Shaping a nanobody against an Arabidopsis pectinesterase inhibitor domain-containing protein

Our starting design is a nanobody that lies across the helices of its target, a pectinesterase inhibitor domain-containing protein from Arabidopsis.

Target: MQGLVNMVYQQTERLGYNNLEMFKGLDRTENYSKLKKYYRSCVKEYELSNKAIEEAKGFASSKAYRSASEAASRAFGSVFVCEAYLEGSKTPGYVTTRNWWFERMCDIDKIFTDLLISTKF

Starting nanobody: ELQLVESGGGLVQAGGSLTVSCAASGRVFSTLNMGWSRQAPGKERELVAVINPDGYENYADTVKGRFTISRDNAKNTLYLQMNSLKPEDTAMYYCAAKQAGSPSKFYWGQGTQVTVSG

Here is the predicted structure of the unmutated complex.
């Protein structure tokens, strides 16, 4: 179980880094000032989210599963803020899909972490 | 199918308090990401506060320490308690929700007006 939890957090980190680089690229190349500002806001939110996932992984590795679960929730909340900024904008379809996958991975991290909280070994 | 209806807006003196509410129907409330946004005349929409299904809260810097978001899953209702109100808080306040883990769109309410005078 511990090894599986470590694996899902590692996958979430990889996806979070890739999405951060995606938004940095969108910020650099977007010419429409309003959408560019939203991409920049999403860069900030992914920086916060990636930090929270790193903390969650550290907590999970030290078996502080309640703290890991709380940190994963913060990561989830930050991605929701990014989605809220982009709502109604004409963004490439893959942006919505990649945000959704990262959000899903945060949920999976929390589910596996919470299983270890509720399961007394 | 998710419907959001805001209420509780009104006129309040500066320094006063007000609570706005958002009643949700048509989806399982306890699994929703929810939040409040506001828009003043001639200004861009501003995200005010968000709350996830686990109760994690995030606030805009402009309202942190004065506003409190909360949810009551038994009543399918989201709240925003606003204290120490300032004229700058005058805006139409919108409830927003999105099903967690869904690529679907956001749902918005019709808004409730908050006006802070003096």
């Amino acid at each position: 179980m511990q090894g599986l939890v470590n694996m899902v957090y590692q996958q979430t980190e990889r996806l979070g880094y890739n999405n951060l680089e995606m938004f940095k690229g969108l910020d650099r190349t977007e010419n429409y000032s309003k959408l560019k500002k939203y991409y920049r806001s999403c860069v900030k939110e992914y920086e916060l989210s990636n930090k929270a996932i790193e903390e969650a992984k550290g907590f999970a590795s030290s078996k502080a599963y309640r703290s890991a679960s709380e940190a994963a929730s913060r990561a989830f909340g930050s991605v929701f803020v990014c989605e809220a900024y982009l709502e109604g904008s004409k963004t490439p379809g893959y942006v919505t899909t990649r945000n959704w996958w990262f959000e899903r991975m945060c949920d999976i991290d929390k589910i596996f972490t919470d299983l270890l909280i509720s399961t007394k070994f | 199918e998710l419907q959001l209806v805001e209420s509780g807006g009104g006129l309040v003196q500066a320094g006063g308090s007000l609570t706005v509410s958002c009643a949700a129907s048509g989806r399982v409330f306890s699994t929703l990401n929810m939040g409040w946004s506001r828009q003043a005349p001639g200004k861009e929409r501003e995200l005010v506060a968000v709350i996830n299904p686990d109760g994690y809260e995030n606030y805009a810097d402009t309202v942190k320490g004065r506003f409190t978001i909360s949810r009551d899953n038994a009543k399918n209702t989201l709240y925003l308690q606003m204290n120490s109100l300032k004229p700058e808080d005058t805006a139409m306040y919108y409830c927003a929700a999105k099903q967690a883990g869904s690529p679907s769109k956001f749902y918005w309410g019709q808004g409730t007006q908050v006006t802070v005078s003096g």

Numbering is sequential along each chain and follows no antibody scheme. The binder's N33, V50, N52 and A100 gather around target F76 and F80. Its CDR2 loop reaches target S73, R74 and K110, while CDR3 meets target E83, E87 and W100. Every structure and verdict here is a computer's prediction, with no laboratory measurement behind it. Each mutant is compared with the parent sequence, the best design so far, and only improvements carry forward.

1. Does Y56F favour binding or disfavour it? The prediction disfavours it. In CDR2, Y56 rests against target R74 and G77, whereas the phenylalanine mutant has no reliable placement. Only a hydroxyl is removed, and the old contacts do not explain why that matters.

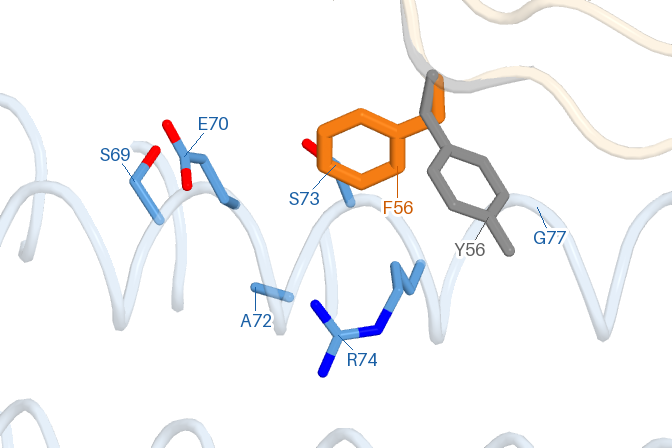
Y56F near target S73, R74 and G77, with the old side chain gray, the new one orange and target residues blue. In every panel, a dashed line is a polar contact in that particular model; the description keeps to bonds found in a majority of the models.

2. Would you expect D54Y with Y56F to destabilise the complex? No, predicted stability stays about the same. Binder D54 gives up a hydrogen bond to target S73 and a salt bridge to K110. The new Y54 meets target D107, and F56 lies against target S73 and K110, perhaps offsetting the losses.

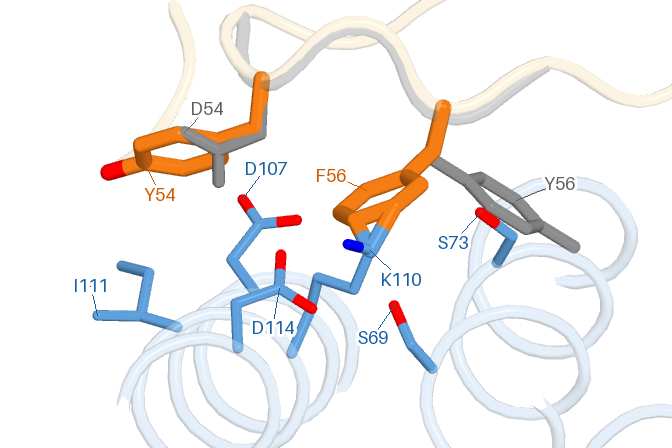
D54Y and Y56F near target S73, D107 and K110.

3. How would you rate Y56T with G101L? Harmful to predicted binding, most likely. The ring against target R74 and G77 goes, as does a flexible CDR3 glycine whose backbone hydrogen-bonds to target W100. No dependable pose emerges, and this pair alone cannot apportion blame.

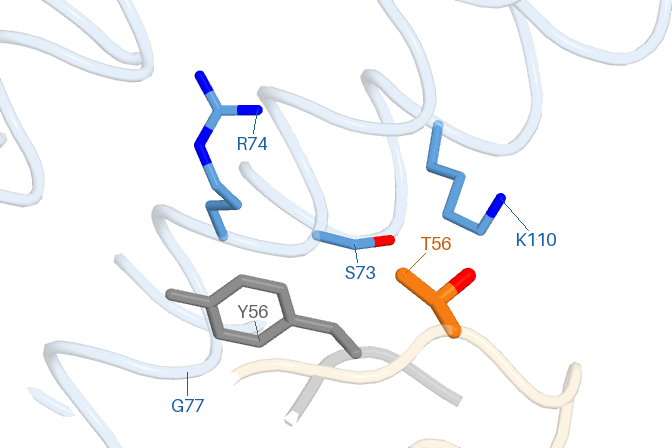
Y56T near target S73, R74 and G77.

4. Do G101R and F106D favour binding? They are predicted to disfavour it strongly. Binder G101 bonds to target W100, and F106 covers target F80, E83, A84 and E87. The mutant cannot be placed with confidence. Aspartate would plausibly lose that packing and repel the glutamates, though the arginine may also contribute.

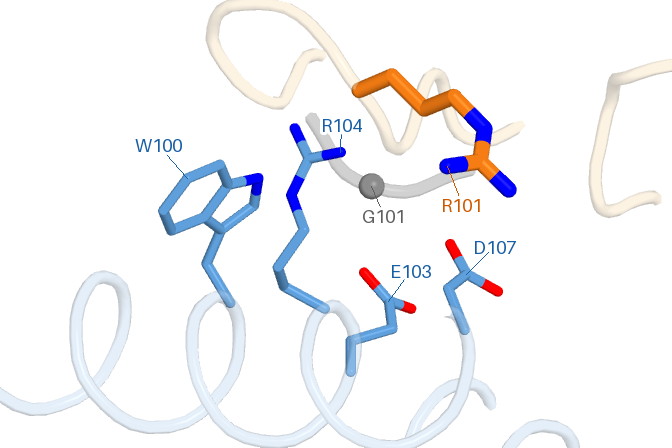
G101R near target W100, E103, R104 and D107.

5. Should Y56D with K98H destabilise the complex? Yes, the modelled complex is likely much less stable, and its pose is uncertain. Binder K98 forms salt bridges with target E83 and E103, which a shorter, mostly neutral histidine would struggle to keep. Position 56 also loses its ring against target R74 and G77.

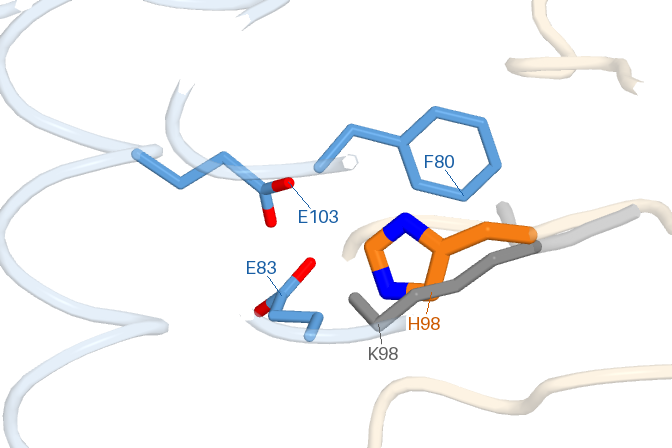
K98H near target F80, E83 and E103.

6. What is your rating of S102D with F106L? Very harmful to predicted binding. Binder S102 only grazes target W100, while F106 spreads over the patch around target F80. Leucine may be a poor substitute for that flat ring, but with paired replacements and no trustworthy pose, this remains an inference.

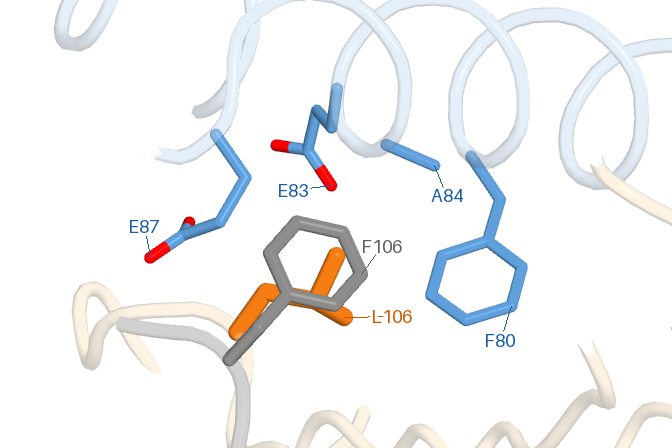
F106L near target F80, E83, A84 and E87.

7. Does F106Y favour binding or disfavour it? It disfavours predicted binding. The ring keeps target F80 and E87 but loses E83 and A84, and binder Y56 slips off target R74. The added hydroxyl may fit this patch poorly.

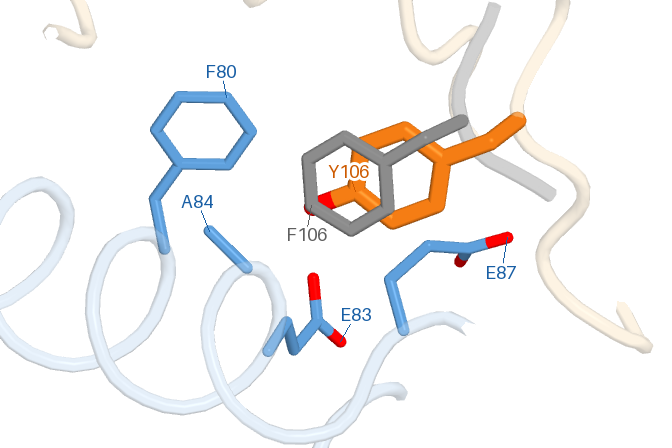
F106Y beside target F80, E83, A84 and E87.

8. Would you expect Y56T alone to destabilise the complex? Yes, that is the prediction. Threonine touches target S73 instead of R74 and G77, and binder N52 loses its packing against target F76. The short side chain apparently cannot match tyrosine's reach.

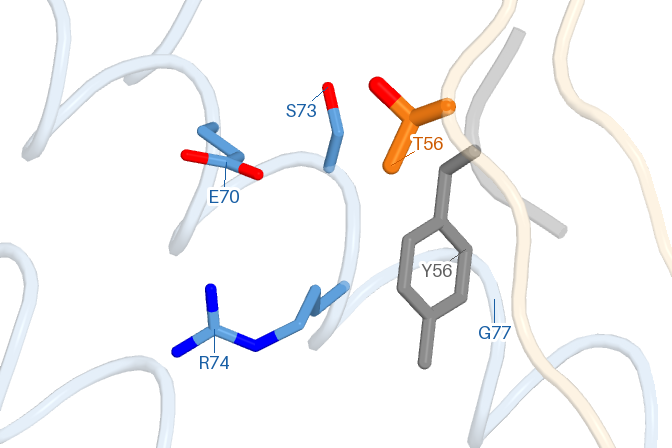
Y56T beside target E70, S73, R74 and G77.

9. How do you rate N52T with A100R? Beneficial to predicted binding, so both enter the parent sequence. Both positions still touch target F76, and R100 adds a salt bridge to target D107. Position 52 loses its hydrogen bond to the target's S73 backbone, binder L47 leaves target V81, and binder K98 loses its bridge to target E103. The new charge pair may outweigh these losses, though neither replacement is tested alone.

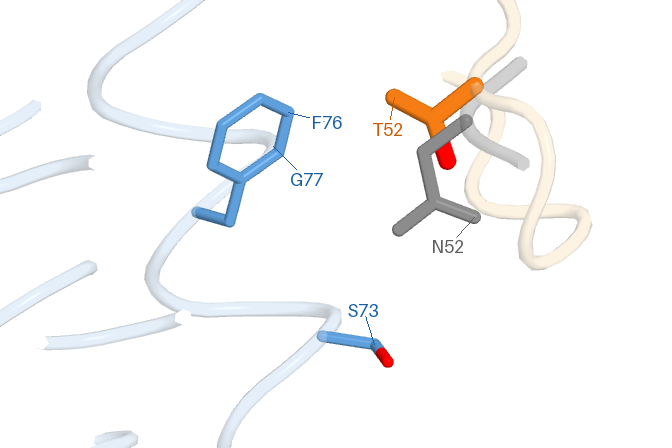
N52T near target S73, F76 and G77.

10. Does D54Y alone favour binding? It strongly favours predicted binding and is kept. In this parent, D54 contacts only target S73. Tyrosine lies against target S73, F76, D107 and K110, trading a hydrogen bond to S73 for one to D107, while binder N33 gains one to target E103. Broad packing with a polar tip probably suits this mixed surface.

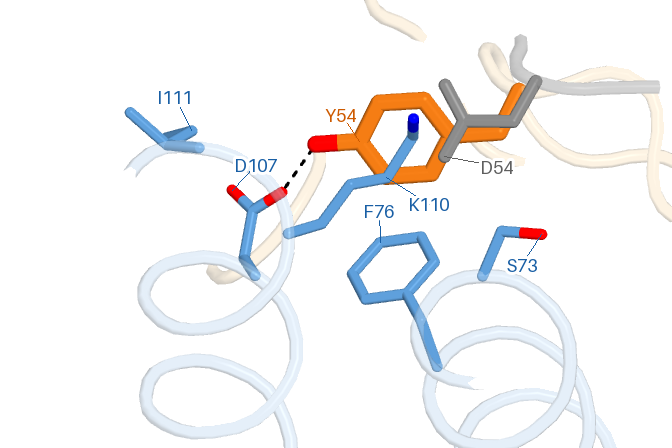
D54Y near target S73, F76, D107 and K110.

11. Would Y54D with R100P destabilise the complex? Yes, severely, by the prediction. Aspartate bonds to target S73 and K110 but abandons F76 and D107. Proline makes no lasting contact, forfeiting arginine's packing and its bridge to target D107. Losing both links to that aspartate may explain much of the drop.

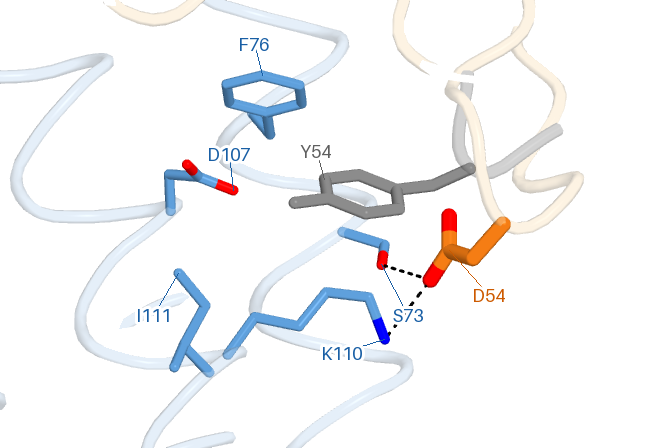
Y54D near target S73, F76, D107 and K110.

12. How would you judge Y54H with Y56F? Most likely very harmful to modelled binding. Histidine retains only target K110, losing S73, F76 and the hydrogen bond to D107. Binder F56 keeps tyrosine's contacts with target R74 and G77, so suspicion falls on position 54, although Y56F alone also hurts in the starting design.

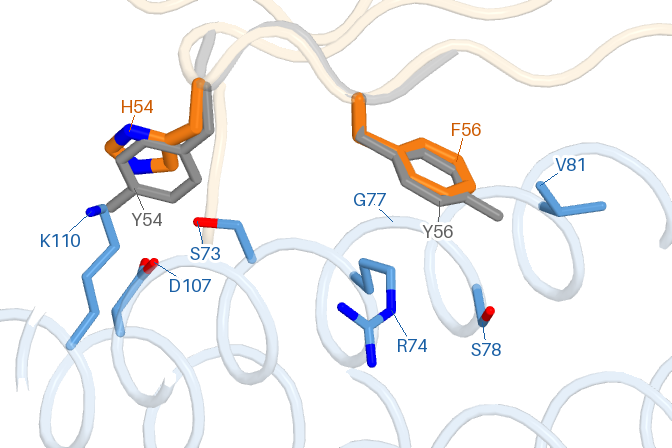
Y54H and Y56F near target R74, G77, D107 and K110.

13. Do E57T and P103F favour binding or disfavour it? Neither, the prediction suggests. Position 57 has no steady hold on the target before or after. Phenylalanine extends proline's contact with target W100 to T96 and T97, while binder N33 loses its hydrogen bond to target E103. Wider contact need not mean a better design.

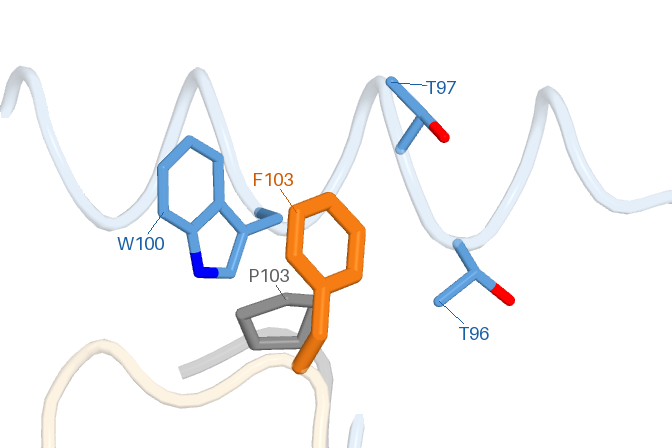
P103F near target T96, T97 and W100.

14. Would you expect S102D with P103Y to destabilise the complex? No, it is predicted to be stabilised, and both carry forward. Tyrosine covers target T96, T97 and W100, as phenylalanine does, but also hydrogen-bonds to T97's side chain and backbone. Position 102 goes from brushing target W100 to bonding with it through the binder's backbone. Elsewhere, binder K98 gains target F80, while binder N33 and F106 lose their links to target E103 and A84. The new hydrogen bonds plausibly help, but either replacement could be responsible.

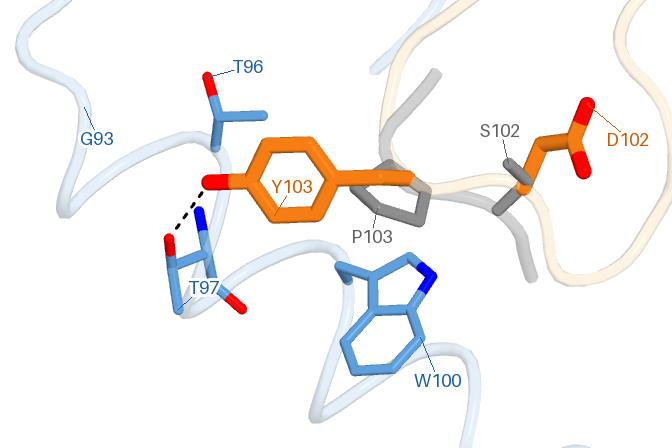
S102D and P103Y near target G93, T96, T97 and W100.

15. How would you rate R100S with Y103M? Harmful to predicted binding. Serine exchanges target F76 and the D107 salt bridge for a hydrogen bond to target R104. Methionine keeps only target W100, losing T96 and T97. Binder F106 regains target A84, but binder D102 loses its bond to target W100, and binder K98 loses target F80 and its intermittent bridge to E103. Lost polar links may be the cause.

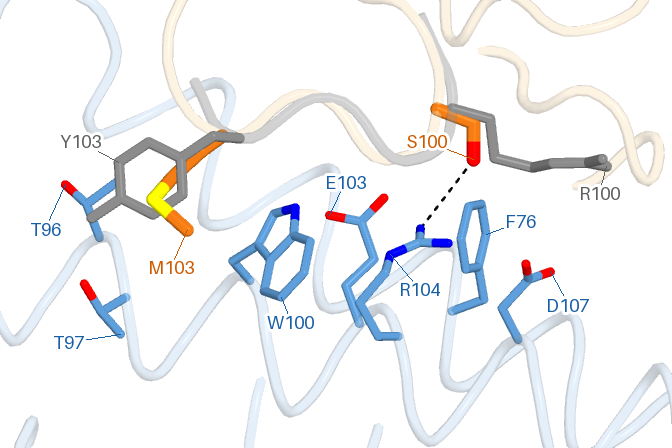
R100S and Y103M near target T97, W100, R104 and D107.

16. Does P53V favour binding or disfavour it? It favours predicted binding and is kept. Proline and valine both merely skim target F76, so direct contact does not explain the gain. Removing proline may let CDR2 resettle: binder T52 and Y54 gain packing against target F80 and D107 respectively, while Y54 leaves target S73 and binder R100 leaves target F76.

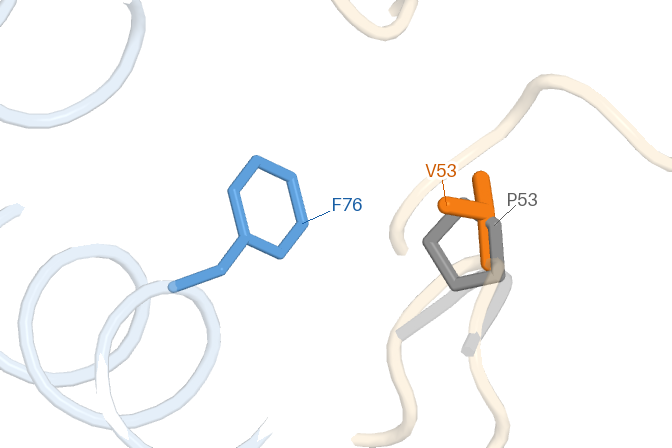
P53V near target F76.

The best design carries N52T, P53V, D54Y, A100R, S102D and P103Y. Its predicted binding is far better than the starting design's, and its interface is modelled with confidence.

Final nanobody: ELQLVESGGGLVQAGGSLTVSCAASGRVFSTLNMGWSRQAPGKERELVAVITVYGYENYADTVKGRFTISRDNAKNTLYLQMNSLKPEDTAMYYCAAKQRGDYSKFYWGQGTQVTVSG

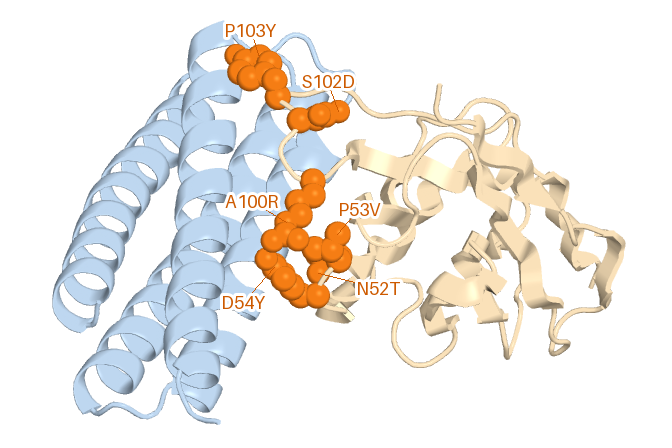
The final complex, with the target pale blue, the binder pale orange and side chains changed from the start as orange spheres.

So what does this target want? The predictions favour covering target F76 and F80 with binder N33, V50, T52 and F106, and meeting the surrounding acids with long positive side chains: binder K98 for target E83 and E103, and binder R100 for target D107. They favour tyrosines that both pack and hydrogen-bond, at binder position 54 beside target D107 and at 103 beside target T97, the latter alongside binder D102. They also prefer tyrosine at 56, against target R74 and G77, and valine over proline at 53.

The predictions argue against threonine or phenylalanine alone at binder position 56, and against even an added hydroxyl at 106. Designs that give up the binder's Y54, K98, R100, G101, Y103 or the ring at 106 also fare worse, though those warnings come from paired replacements.